Designing a minibinder against uridine kinase

The target was uridine kinase, the enzyme that phosphorylates uridine and cytidine. The site combined mostly hydrophobic strands with neighboring helices bearing several arginines, and the binder had 74 residues. All structures and outcomes here were computed, and none was tested experimentally.

Target sequence: MDHHLLVEHLRQLKQGNAIEIPEYDYTEHNRKTTTKHFEPKKIIILEGILLLTDENIRNEINVSIFVDAPLDICFIRRLQRDMVERGRSMESVISQYRKTVRPMFLQFIEPSKQYADIIVQKVAKTVLPLIFLKHKLSNY

Starting binder: HLFGLSDEQLEDLRDQQRDVAIIEPVEQGESSISLFFKDEDEPVTIPLPGLDRPKVVHLNVAVEKAEGINLIKV

Computed backbone of the complex, before any changes:
Amino acid sequence: MDHHLLVEHLRQLKQGNAIEIPEYDYTEHNRKTTTKHFEPKKIIILEGILLLTDENIRNEINVSIFVDAPLDICFIRRLQRDMVERGRSMESVISQYRKTVRPMFLQFIEPSKQYADIIVQKVAKTVLPLIFLKHKLSNY
Amino acid sequence: HLFGLSDEQLEDLRDQQRDVAIIEPVEQGESSISLFFKDEDEPVTIPLPGLDRPKVVHLNVAVEKAEGINLIKV
Repeated sequence: MDHHLLVEHLRQLKQGNAIEIPEYDYTEHNRKTTTKHFEPKKIIILEGILLLTDENIRNEINVSIFVDAPLDICFIRRLQRDMVERGRSMESVISQYRKTVRPMFLQFIEPSKQYADIIVQKVAKTVLPLIFLKHKLSNY
Repeated sequence: HLFGLSDEQLEDLRDQQRDVAIIEPVEQGESSISLFFKDEDEPVTIPLPGLDRPKVVHLNVAVEKAEGINLIKV
């Protein structure tokens, strides 16, 4: 991730200049770099989960919106999806969350919320009653 | 590897926060964006005052659509 190039591109767009951004193919066989052309628009959406950790990028942001979903709700949604759709064991999902996802979130993502201009508090739908009901009916 | 995180760890972290926003185009007069989330019935509308100049708006969630605006994913 080249943050210096990103800062320059943001400055060019804000000045009304078109830019060419390298577009990397995320497949394992990316041998060529193509570019994506951006004509300047009034609104430039910059999407990224770690961008607020870089002061030089923060300086180019006019409005930072942090969508705050409670971490436990996000974990519950992930647990259901990974078990149902990906065939993962509950123990595997919990282990990954405890060992990797939660520590990284708390170390890198959560502290960046302090730099947000706007916090959107999401209330994610939960499936806990549905999961609990199915387990109870099948075993007891 | 950003912050000492592997590509797999970064994707796991993004996947943990997977919310998807759909952004409506700017209307006449005072400009705004509306964030639509798949698991919520009502959009969140955020005013963007001072659109006499281009504005950089940062989002920490995935954006699926961005009609009439520049969308840069990092």

Each design was made from the parent, meaning the best binder up to that point. Substitutions always refer to the binder.

The first design carried L10F and Q17S, and the predicted effect on binding was neutral. In the binder's helix, F10 gained packing against target I49 and L50, while the shorter S17 only grazed target F105. The changes may have offset each other, and the parent stayed.

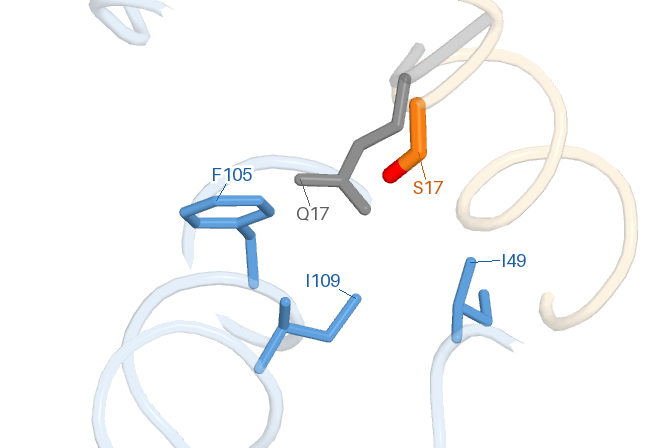
Q17S near target I49, F105 and I109, with the old side chain gray, the new one orange and target residues blue. Dashes in these pictures mark polar contacts in a single prediction; some don't hold up in repeat predictions, and the text doesn't count them.

Swapping in L2Y, L10M, L13K and K73M gave a much weaker predicted binder. Binder L13 had sat against target I49, M104, F105 and I109, a greasy patch ill suited to a charge, and lysine made no lasting contact. The pose shifted, with Y2 and M73 finding new partners.

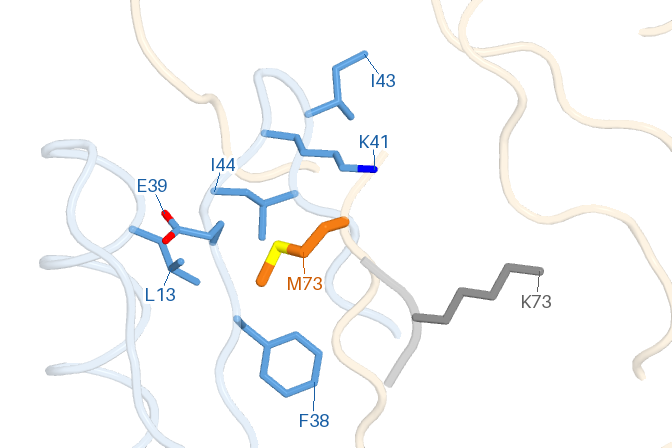
K73M near target F38, K41 and I44, with the old binder overlaid on the new pose.

What D7P, Q16F, R18E and E30P did to predicted binding was strengthen it. On the helix, F16 kept glutamine's contacts with target L71, C74, Y97 and V101 and added F105. Binder R18 had been close to the like-charged target R81, whereas E18 formed salt bridges with target R77 and K122. Neither proline made steady contact. Better packing and charge matching probably both helped, and this became the parent.

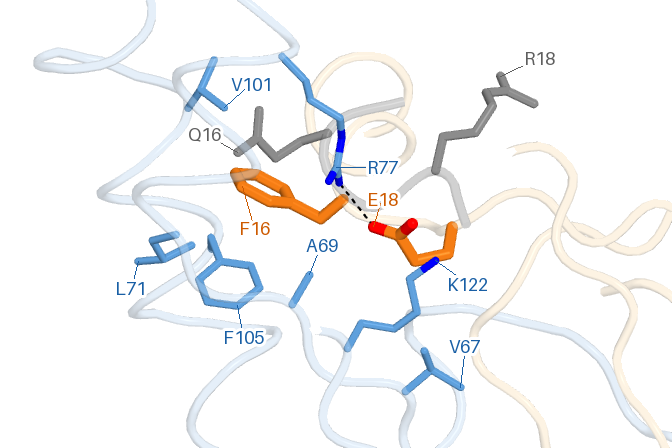
Q16F and R18E among target L71, R77, V101, F105 and K122.

With I46F, L51Y, G68A and N70R, the result was a loss in predicted binding relative to the parent. Binder N70 had hydrogen bonded to the target backbone at E39, K41, I43 and I45, and arginine lost all of that. Y51 also gave up leucine's packing on target I43, while F46 kept the same partners. Disrupted strand pairing was a likely cause.

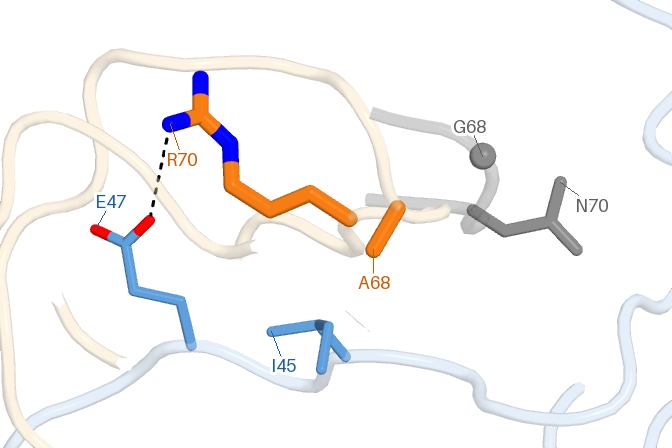
N70R and G68A near target I45 and E47, with the old binder overlaid on the new pose.

For predicted binding, D15E with P54K was very harmful, leaving no reliable pose. Binder D15 had formed salt bridges with target R78 and R81, and loop residue P54 lay near target K14, K41 and K42. Adding another lysine there could have been repulsive, but without a pose the cause remained uncertain.

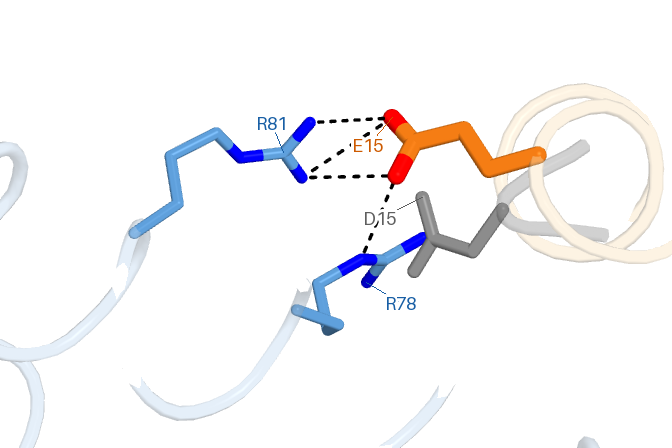
D15E with target R78 and R81.

Basically, D12E and E18N pushed predicted binding downward. The longer E12 kept a hydrogen bond to target Q96 but lost the salt bridge to R78, and neutral N18 lost the bridges to target R77 and K122. This suggested that both the charge and the placement of the helix's acids mattered.

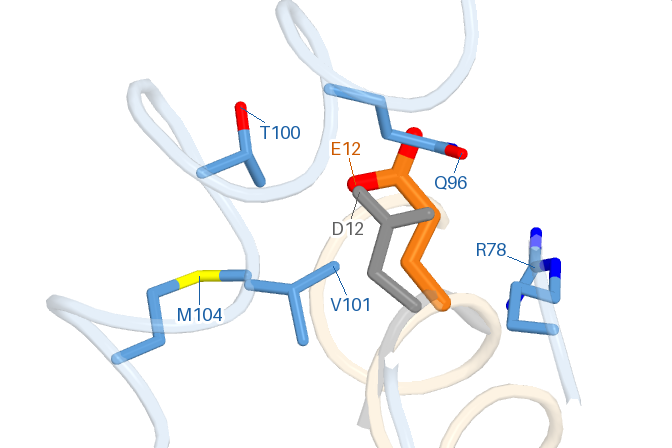
D12E near target R78, Q96 and T100.

Next came K55L and L71M, with a strongly unfavorable predicted effect. Binder K55 had paired through its backbone with target K42 and I44. In the shifted pose, L55 only packed on target I43, while M71 stayed on target I45. Leucine can make the same backbone bonds, so the contacts did not explain why the strand slipped.

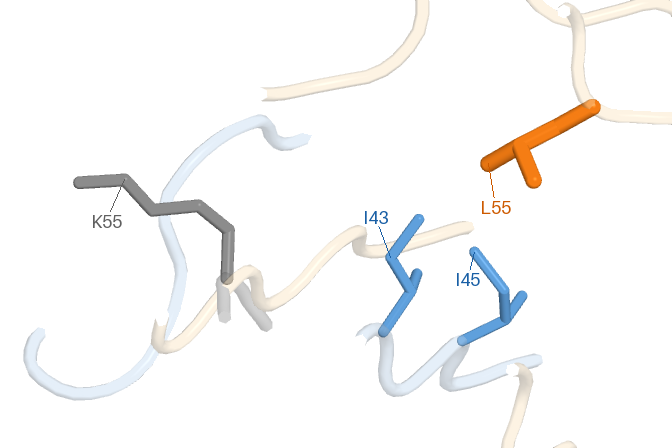
K55L near target I43 and I45, with the old binder overlaid on the new pose.

With V56E and V61P swapped in, the binder ended up far weaker in prediction, with no dependable pose. Strand residue V56 had nestled among target L10, K14, I44, L46 and I61, where burying a carboxylate would be costly. Proline might also have distorted the loop where V61 touched target V67.

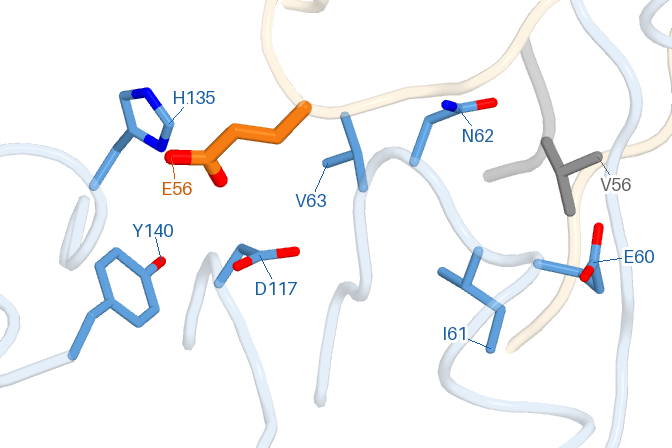
V56E near target I61, N62 and V63, with the variant overlaid on the parent's pose.

F3L and L59F weakened predicted binding. In the N-terminal loop, L3 kept target L50 and traded M1 and H3 for T53 and F108. F59 retained leucine's packing on target I45 and I65 and its backbone bonds. Binder I33 came off target I43, but the contacts offered no clear explanation.

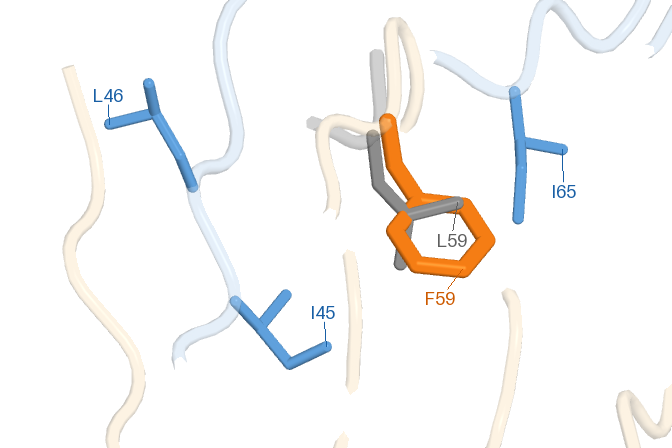
L59F beside target I45, L46 and I65.

For Q28M with S31D, predicted binding showed a gain over the parent. Strand residue Q28 had made no steady contact, while methionine packed on target I43, plausibly extending the hydrophobic cover over that strand. Loop position 31 had no stable partner before or after, though its contribution was not isolated. Both substitutions were carried forward in the new parent.

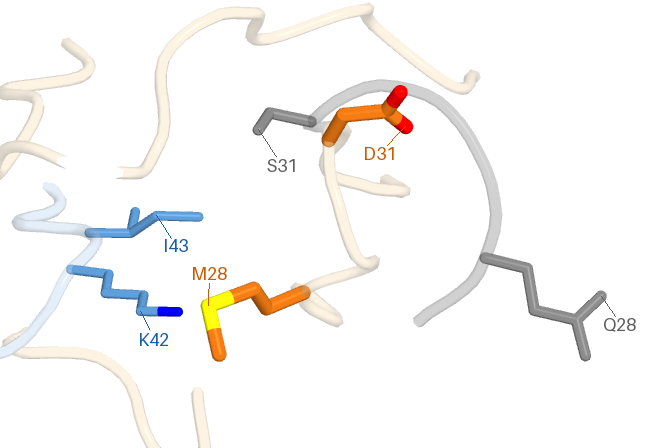
Q28M and S31D near target K42 and I43, with the old binder overlaid on the new pose.

The combination D12E, D15A, V56I and K73Y was harmful to predicted binding. A15 gave up salt bridges to target R78 and R88, and E12 took them over but lost its hold on target T100. Y73 exchanged a salt bridge with target E47 for mostly hydrophobic contacts, and I56 kept all of valine's partners. The disturbed polar network seemed the likelier cost.

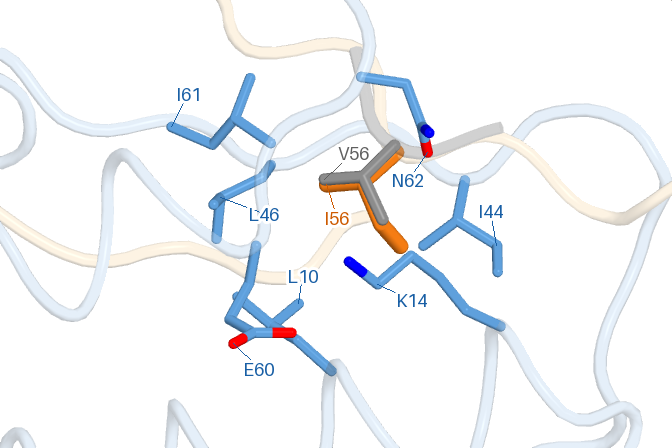
V56I among target L10, K14, I44, L46 and I61.

L48F and V63H pushed predicted binding sharply downward. Both loop positions kept their contacts, F48 with target I43 and V63, and H63 through its backbone with target E47. Farther away, binder D12 lost target T100. The bulkier rings may have fitted poorly, but the contacts did not account for so large a drop.

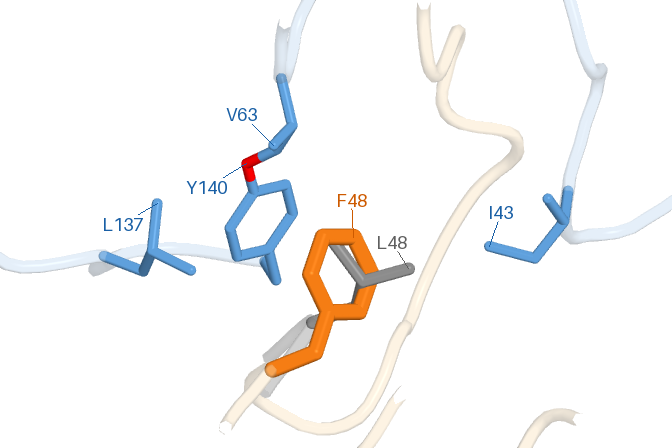
L48F near target I43 and V63.

For L2A, R14Y, D39W and L59T, the predicted effect was very unfavorable. A2 lost target L50, and W39 gave up salt bridges to target R77 and K122. The smaller, polar T59 kept its backbone bonds but no longer packed on target I45 and I65. Y14's new contact with target I49 apparently could not compensate.

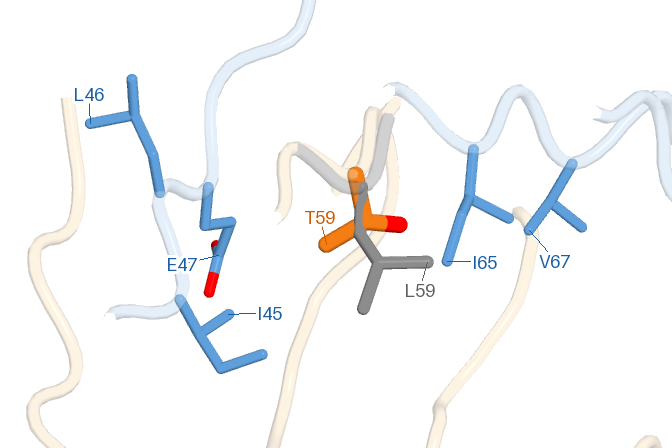
L59T near target I45, E47 and I65.

Swapping in V20I and E40D left a design predicted to bind about like the parent, which was retained. On the helix, I20 packed on target V67 and C74 as valine had, and loop residue D40 preserved the salt bridge to target K122. Both changes conserved the chemistry, which probably explained the tolerance.

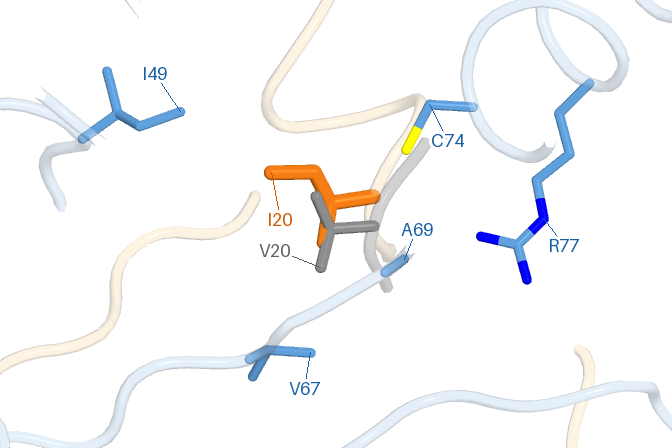
V20I near target V67, C74 and R77.

What E40M and L59H did to predicted binding was weaken it greatly. M40 traded the salt bridge with target K122 for packing on T126 and V127. H59 kept the backbone pairing but lost target I65 and lay against I45 and E47, putting a polar ring on a surface that seemed better suited to leucine.

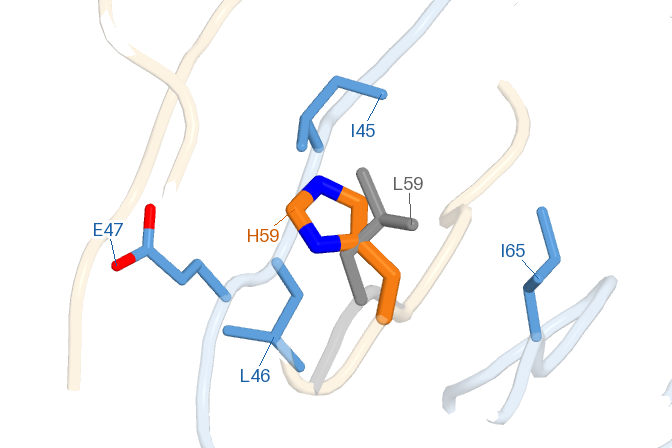
L59H near target I45, E47 and I65.

With H58A, L59F, V61D and L71Y, the result was a large loss in predicted binding and a shifted pose. Binder H58 had packed on target L51, L52 and I61 and hydrogen bonded to G48 and S64. A58 and D61 made no steady contact, and F59 lost its backbone pairing. Y71 gained a hydrogen bond to target E47, but the central strand appeared to have come loose.

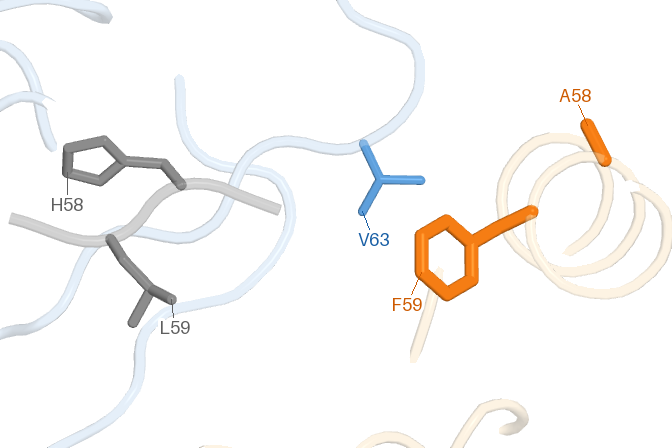
H58A and L59F near target V63, with the old binder overlaid on the new pose.

The best design overall was the one that added Q28M and S31D to D7P, Q16F, R18E and E30P. It was predicted to bind far better than the starting binder, with a confidently modelled interface.

Final binder: HLFGLSPEQLEDLRDFQEDVAIIEPVEMGPDSISLFFKDEDEPVTIPLPGLDRPKVVHLNVAVEKAEGINLIKV

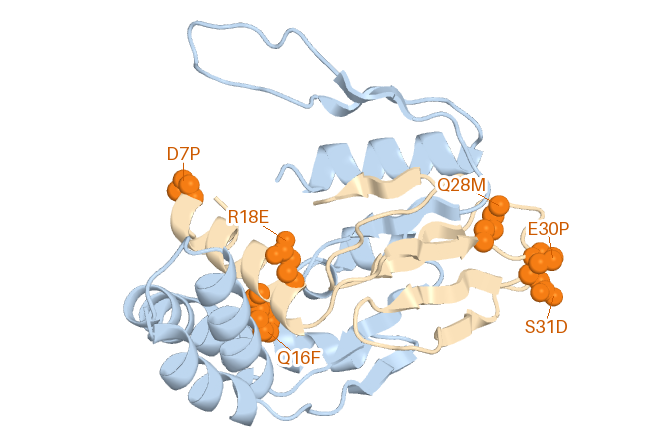
The final complex, with the target pale blue, the binder pale orange and the substituted side chains as orange spheres.

Taken together, the predictions favored a binder whose residues 55 to 59 and 70 to 74 paired with the target's strands. That meant a branched hydrophobic residue at binder position 56, histidine at 58, leucine at 59 and asparagine at 70, with M28, I33, L48 and L51 covering target I43. On the binder's helix, they favored leucine at 13 and phenylalanine at 16 against the hydrophobic patch around target M104 and F105.

The target's basic residues called for acids. In the final model, binder D15, E18 and D19 all engaged target R78, D39 and E40 reached K122, and D12 hydrogen bonded to Q96 and T100. The predictions disfavored designs that put charges into hydrophobic sites, removed those acids, lengthened D12 or replaced L59 with a ring or polar side chain. Since substitutions always came in groups, each of these preferences remained an inference.